Engineer: How does a helical minibinder grip a surface where acidic side chains lie among aromatic and aliphatic ones? Charged groups give up water reluctantly, while nonpolar ones favor burial. That is the problem on this PAS domain-containing protein from Peribacillus.

The target sequence is: MESSKDIIYCYESNPSSKFRYLSPSINTLLGQGVLEEAYNDPSSPFERIHPDDLELLNEKIYGGIDYTKPVIQRWRTIEGDFLWFEEYATPIYEKEQLVAVQGIIRNFDER

The starting binder, 66 residues long, is: NREERRDRRQQILILLRLIIRVIRQMVERIRDEGLSGDEIRRLIEESGRRIELLIRVIIRTLRRLQ

This is the structural model for those sequences.
């Protein structure tokens, strides 16, 4: 059984920027209101990334990400605390264009 | 608080560097990879969407400094 701390998503980047799906578990992990915020403004989750982890976003944007490996990153909760996540992503292409990414983001304890 | 504002300012600087990198890499690919006109058009459009996303994150981060 997958952990109840899994966030499941499908993020469309072409032709629009929006979540086709984002699981409600993001509210449980990051705080109330985060799910609605992400549907209303799809850029909002990216502001929660810890500054030291923001260079990982660059790899995602340039298209150099290795989808066979998880992305390890910290996201800020609504209370200001950071939690560790690992993201497993699968790209969706149409005619060599990346149109969406779907995947699982899993909270883990780095104790 | 003061630590969060410092983190937010750092975020903005990093996001600006990322925008510059997207632009630089787009220019380098157009120069170096022998792309067709259609490929160049798609690359510019994809780069623009990525830059727009980064700009929106910057705007949200600026609002948090308020």
């Amino acid at each position: 059984m997958e952990s109840s701390k899994d966030i499941i998503y499908c993020y469309e980047s072409n032709p629009s920027s929006k979540f086709r799906y984002l699981s409600p578990s993001i509210n449980t992990l990051l705080g109330q209101g985060v799910l609605e915020e992400a549907y209303n403004d799809p850029s909002s989750p990216f502001e929660r990334i810890h500054p030291d982890d923001l260079e990982l976003l660059n790899e995602k944007i340039y298209g150099g990400i290795d989808y066979t490996k998880p992305v390890i990153q910290r996201w800020r909760t609504i209370e200001g605390d950071f939690l560790w996540f690992e993201e497993y992503a699968t790209p969706i292409y149409e005619k060599e264009q990346l149109v969406a990414v779907q995947g699982i983001i899993r909270n883990f304890d780095e104790r | 608080n003061r630590e969060e504002r410092r983190d937010r300012r750092q975020q903005i600087l990093i996001l600006l560097r990322l925008i510059i990198r997207v632009i630089r890499q787009m220019v380098e690919r157009i120069r170096d990879e022998g792309l067709s006109g259609d490929e160049i058009r798609r690359l510019i459009e994809e780069s623009g969407r990525r830059i727009e996303l980064l700009i929106r994150v910057i705007i949200r981060t600026l609002r948090r400094l308020q």

Analyst: The structures are all computed, and each effect comes from comparing predicted interfaces rather than from measurement.

Engineer: The binder's Arg29, in helix 1, has no steady target contact. If I drop p.Arg29Met from the panel, do I miss a better binder?

Analyst: No, it is predicted to bind about the same. Methionine finds no lasting partner either, which probably explains it. The starting design stays.

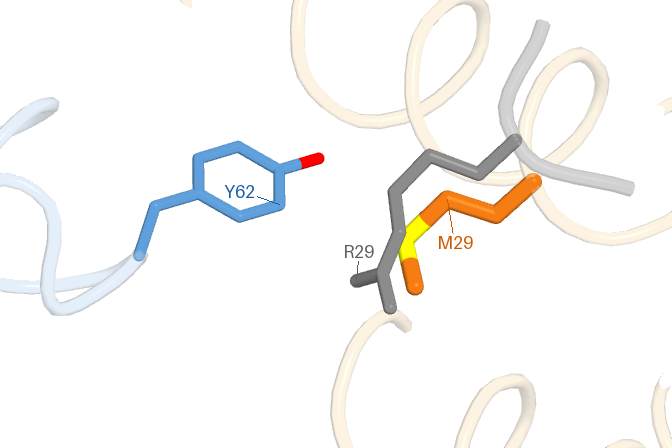
The p.Arg29Met site, with the old side chain gray, the new one orange and target Tyr62 blue. Only one of the repeated predictions is pictured each time, with dashes for its possible hydrogen bonds; the text counts only contacts that most of the models share.

Engineer: Thr61, in binder helix 2, only grazes target Glu47. Briefly: p.Thr61Leu and binding?

Analyst: It greatly improves predicted binding, making this the best design so far. Leu61 rests against Glu47, although binder Arg8 loses its salt bridge to that glutamate. The longer nonpolar side chain probably covers the carbon stem of Glu47: even a charged residue offers some greasy surface.

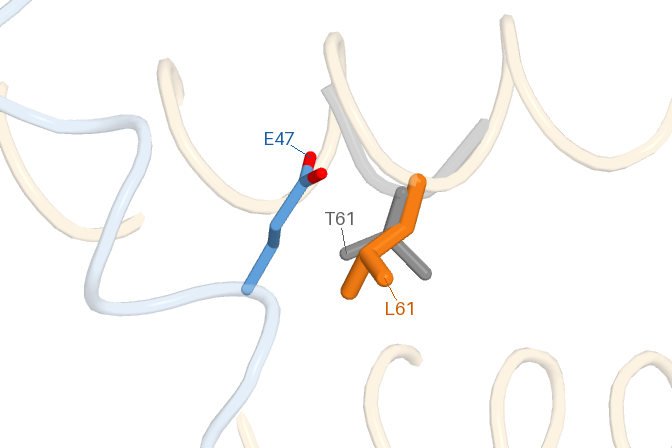
The p.Thr61Leu mutation beside target Glu47.

Engineer: Binder Arg56, in helix 2, forms a salt bridge with target Asp41. Following p.Arg56Thr, how does the variant compare with the best design so far?

Analyst: It is expected to bind comparably, and is not carried forward. Threonine gives up the bridge and lies against target Ser43. Either the bridge is worth little or the new contact offsets its loss.

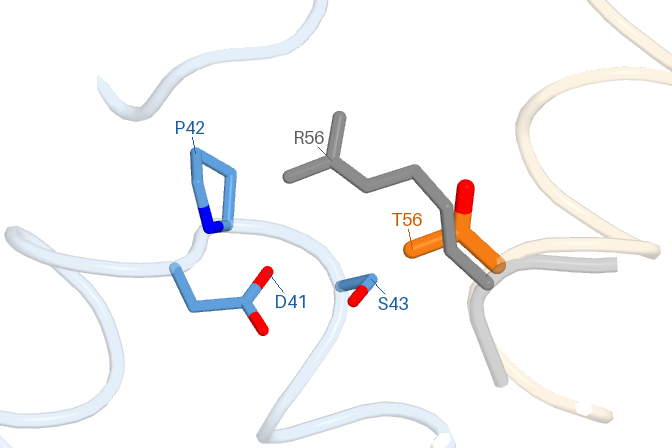
The p.Arg56Thr mutation with target Asp41, Pro42 and Ser43.

Engineer: Back to binder Leu61, which sits on target Glu47. Does p.Leu61Gln do anything to binding at all?

Analyst: Yes, it weakens predicted binding, so leucine stays. Glutamine hardly meets Glu47, and new contacts from binder Gln11 to the target's Phe46 backbone and from binder Val57 to target Ser43 don't compensate. With both threonine and glutamine behind leucine, nonpolar bulk seems to matter here.

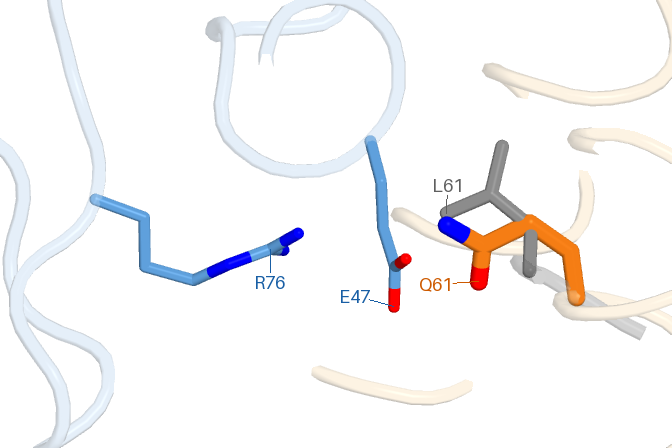
The p.Leu61Gln mutation with target Glu47 and Arg76.

Engineer: Binder Ile14, in helix 1, touches target Pro51 and Leu54, while binder Val57, in helix 2, touches target Phe46 and Glu47. Would skipping the variant with p.Ile14Asp and p.Val57Trp mean missing a better binder?

Analyst: No, drop it; predicted binding declines sharply. The binder has no reliable placement, so there are no new contacts to read. A charge against nonpolar residues could be costly, as could a large ring in valine's space, but the pair can't be separated.

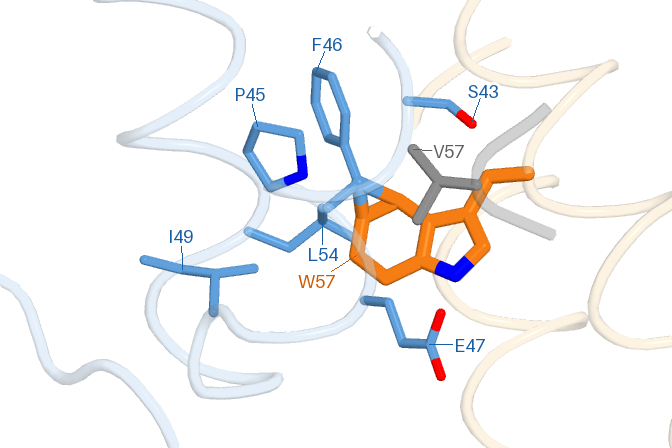
The p.Val57Trp mutation among target Ser43, Phe46, Glu47 and Leu54.

Engineer: Arg60, in binder helix 2, makes salt bridges to target Glu37, Asp41 and Glu47 and leans on Ser44. In brief, what does p.Arg60Ala do?

Analyst: It severely impairs modelled binding, and no dependable bound arrangement emerges. Alanine has neither charge nor reach, so it presumably leaves that acidic cluster without its central partner.

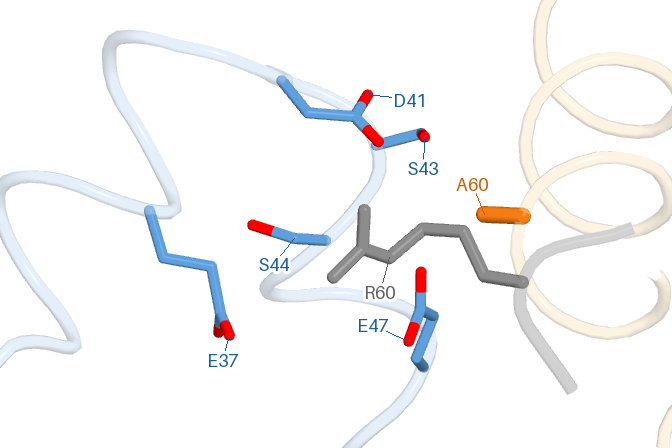
The p.Arg60Ala mutation with target Glu37, Asp41 and Glu47.

Engineer: One turn past Arg60 and its bridges, binder Arg64 pairs with target Glu37 and Glu47, near the like charge of target Arg48. How does p.Arg60Lys plus p.Arg64Lys compare with the best design so far?

Analyst: It is predicted to bind worse. Lys60 still bridges Glu37 and Asp41, and Lys64 lies against Glu47, but neither forms a salt bridge with Glu47. Lysine's single amine may span the acids less well than arginine's broad guanidinium group, though neither mutation is isolated and contacts shift elsewhere too.

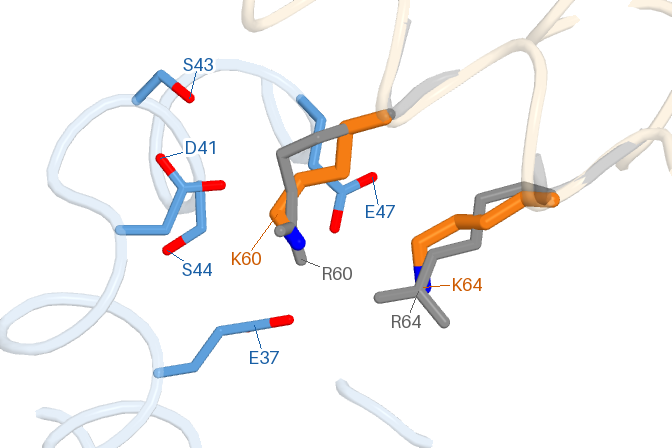
The p.Arg60Lys and p.Arg64Lys mutations with target Glu37, Asp41 and Glu47.

Engineer: Asp7, in binder helix 1, touches target Pro51 and pairs with target Arg76. Does p.Asp7Tyr affect binding at all?

Analyst: Yes, computed binding weakens. Tyrosine keeps Pro51 and reaches target Phe82, but loses the salt bridge. The charge pair appears to be worth more than the added aromatic contact.

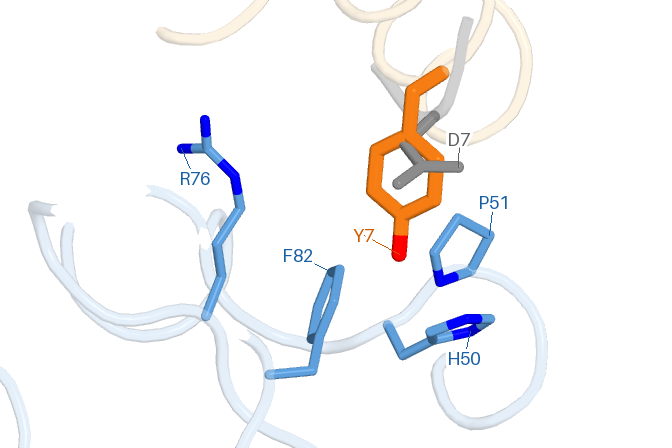
The p.Asp7Tyr mutation with target Pro51, Arg76 and Phe82.

Engineer: In binder helix 2, Leu43 has no consistent target contact and Glu46 just brushes target Tyr62. I'm tempted to drop p.Leu43Val with p.Glu46Leu. Would I miss a better binder?

Analyst: No, predicted binding is about the same. Neither new side chain holds onto the target. Binder Val22 and Arg50 gain contacts while binder Arg49 and Leu18 lose some, so the shifts may cancel.

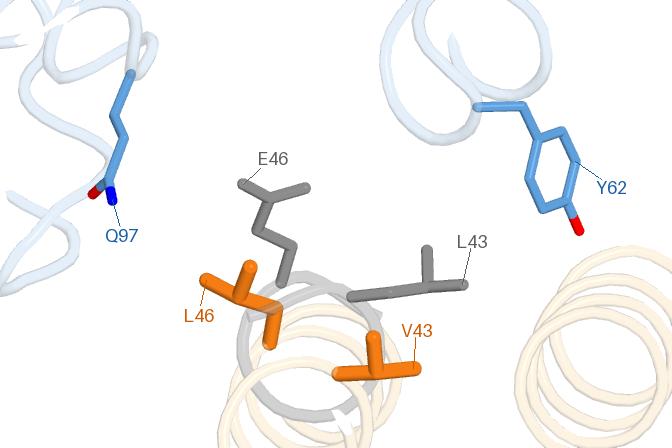
The p.Glu46Leu and p.Leu43Val mutations with target Tyr62 and Gln97.

Engineer: Take binder Arg60 again, bridging target Glu37, Asp41 and Glu47. Briefly: p.Arg60Glu and binding?

Analyst: It impairs predicted binding badly, leaving the binder's position uncertain. The likely cause is repulsion from a carboxylate placed among the target's own.

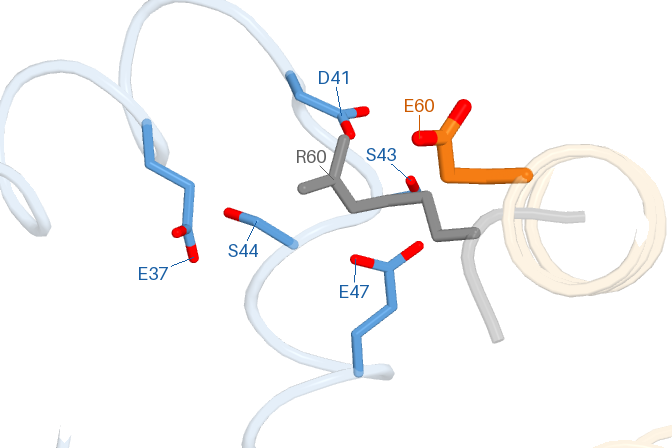
The p.Arg60Glu mutation with target Glu37, Asp41 and Glu47.

Engineer: Binder Leu43 lacks a steady target partner, and binder Arg64 bridges target Glu37 and Glu47. Following p.Leu43Ile and p.Arg64Leu, how does binding compare?

Analyst: It is modelled as comparable, so the best design so far still carries only p.Thr61Leu. Leu64 settles against Glu47, binder Arg8 regains its bridge to that residue, and binder Arg60 presses against Glu37. Those contacts, and the removal of a positive charge near target Arg48, may repay the lost bridges.

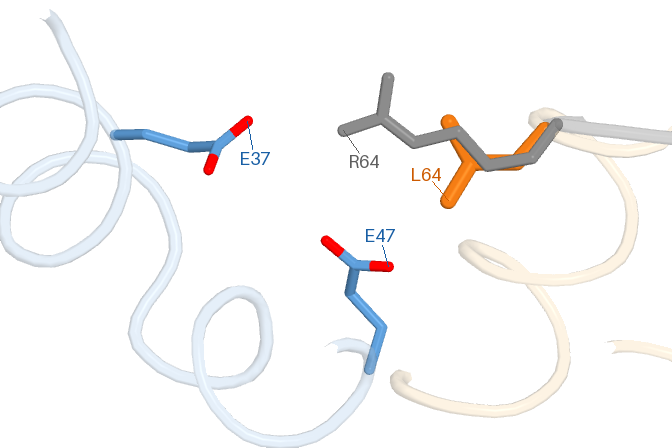
The p.Arg64Leu mutation with target Glu37 and Glu47.

Engineer: In binder helix 1, Gln10 lies on target Pro51 and Val22 skims target Asn58. Do p.Gln10Phe and p.Val22Thr together do anything?

Analyst: Yes, they weaken predicted binding. Phe10 still lies on Pro51, Thr22 has no stable contact, and binder Val57 picks up target Ser43. The contacts don't explain the decline, and either mutation could be responsible.

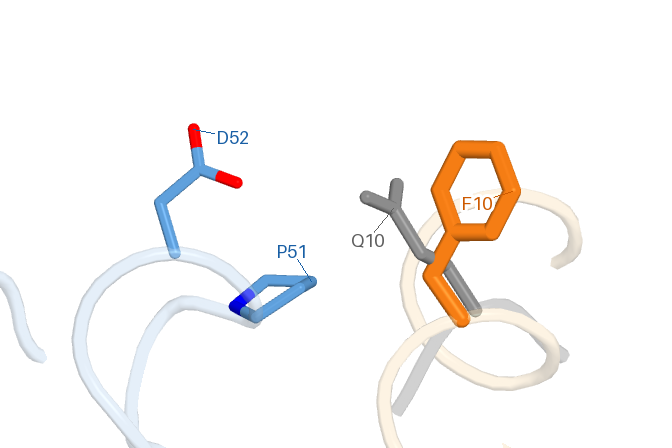
The p.Gln10Phe mutation with target Pro51 and Asp52.

Engineer: Then p.Arg60Asn replaces the binder arginine that bridges the target's acidic cluster. Would leaving it out cost me a better binder?

Analyst: No, leave it out; expected binding declines. Asparagine hydrogen-bonds to target Asp41, Ser43 and Glu47, which may be why it fares less badly than alanine or glutamate. Those bonds seem only a partial substitute for salt bridges.

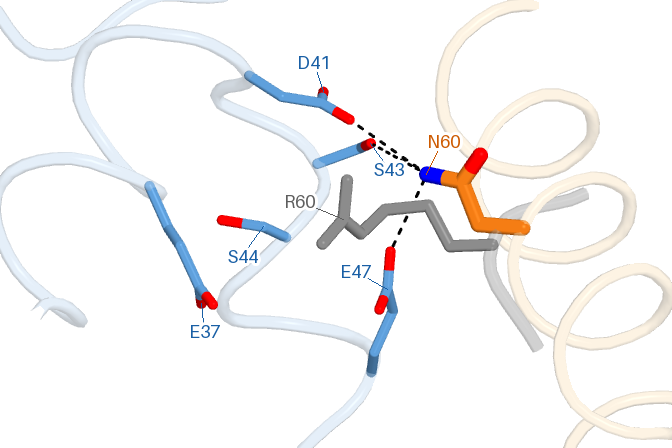
The p.Arg60Asn mutation with target Asp41, Ser43 and Glu47.

Engineer: Glu4, early in binder helix 1, rests against target Arg76, and binder Arg60 has those same acidic partners. In short, what about p.Glu4Lys with p.Arg60Gln?

Analyst: Predicted binding is greatly impaired, with no trustworthy placement. Losing Arg60 is a plausible cause, given the other variants there, but Lys4 might also repel Arg76. Their shares are unknown.

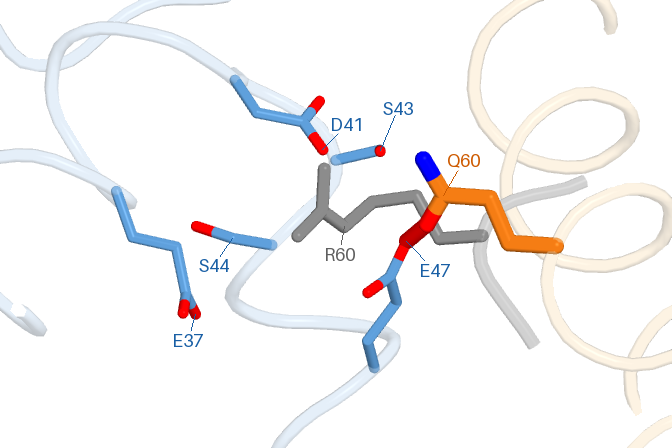
The p.Arg60Gln mutation with target Glu37, Asp41 and Glu47.

Engineer: Leu53, in binder helix 2, contacts target Ser43 and Phe46. Following p.Leu53Phe, how does the variant compare with the best design so far?

Analyst: It is predicted to bind better, and is carried forward alongside Leu61. Phenylalanine keeps both contacts and adds target Tyr11 and Pro42, while binder Arg49 shifts its packing from target Asn14 to Pro15. The larger ring probably fills this partly aromatic patch more completely.

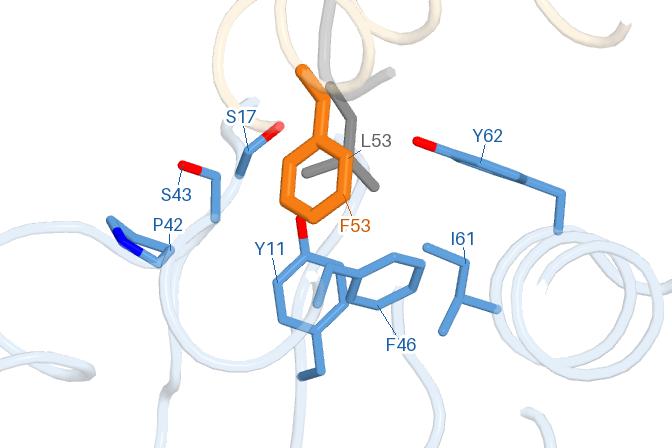
The p.Leu53Phe mutation with target Tyr11, Pro42, Ser43 and Phe46.

Engineer: Binder Glu4 still rests on target Arg76. Does p.Glu4Met change binding at all?

Analyst: Not really; it is neutral in the prediction, so glutamate stays. Methionine lies against Arg76 too, suggesting that this contact doesn't require a negative charge.

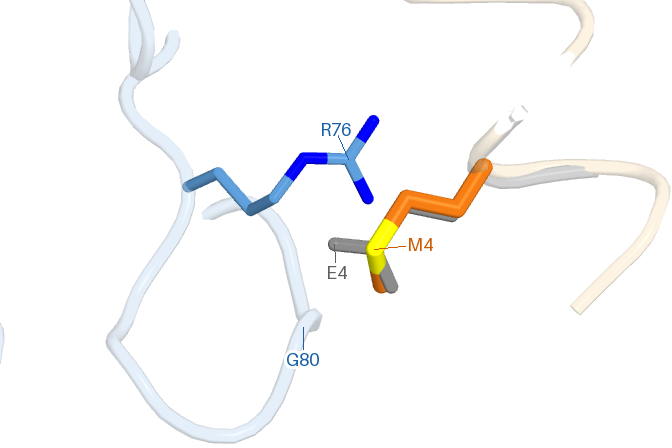
The p.Glu4Met mutation with target Arg76 and Gly80.

Engineer: Gln11, in binder helix 1, hydrogen-bonds to the target backbone at Glu47 and Ile49 and touches Pro51 and Leu54. Binder Glu46 has no steady partner. If I drop p.Gln11Ser with p.Glu46Phe, do I miss a better binder?

Analyst: Yes, keep the pair; it is predicted to bind better. Ser11 loses the backbone bonds and retains only glancing contacts, but the binder's new Phe46 meets target Ser13 and Tyr62, and binder Gln10 gains a hydrogen bond to target Asp52. A ring may reach surface that leucine at this position doesn't, though neither mutation can take the credit alone.

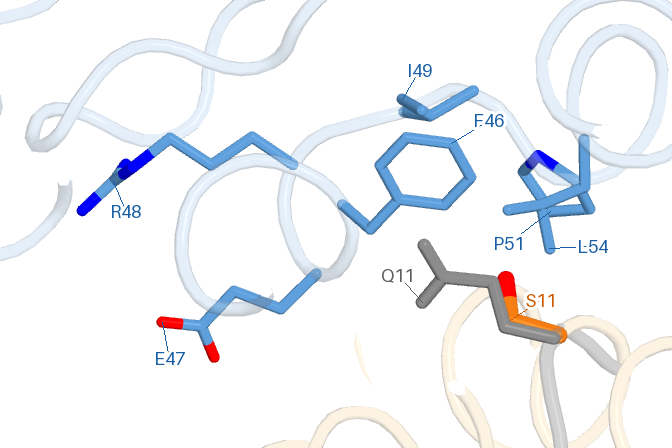
The p.Gln11Ser mutation with target Glu47, Ile49, Pro51 and Leu54.

Engineer: Which design is best overall?

Analyst: The one carrying p.Gln11Ser, p.Glu46Phe, p.Leu53Phe and p.Thr61Leu. Its interface is modelled with confidence, and its predicted binding is far better than the starting design's.

Its sequence is: NREERRDRRQSILILLRLIIRVIRQMVERIRDEGLSGDEIRRLIEFSGRRIEFLIRVIIRLLRRLQ

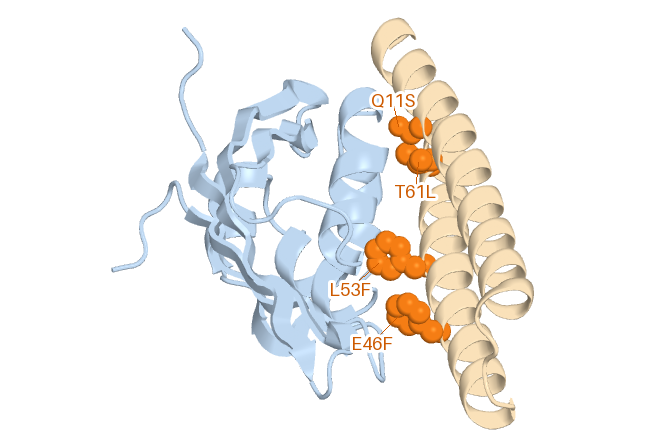
The whole final complex, with the target pale blue, the binder pale orange and side chains that differ from the start as orange spheres.

Engineer: So what does this target want from a binder?

Analyst: The predictions favor arginine at binder position 60, facing target Glu37, Asp41 and Glu47, with nonpolar packing along the same helix: leucine at 61 against target Glu47, and phenylalanine at 53 against target Tyr11 and Phe46. They also favor phenylalanine at binder position 46, by target Tyr62, when accompanied by serine at 11. On helix 1, they prefer aspartate to tyrosine at 7, opposite target Arg76. Binder positions 4, 29, 43, 56 and 64 each tolerate at least one substitution.

They argue against replacing binder Arg60 or putting a polar residue at 61. On the weaker evidence of paired mutations, avoid combining a charge at 14 with a bulky ring at 57, or phenylalanine at 10 with threonine at 22. The favored design keeps binder Ile14 on target Pro51 and Leu54, and binder Val57 on target Phe46, covering nonpolar surface while its salt bridges meet the charges nearby.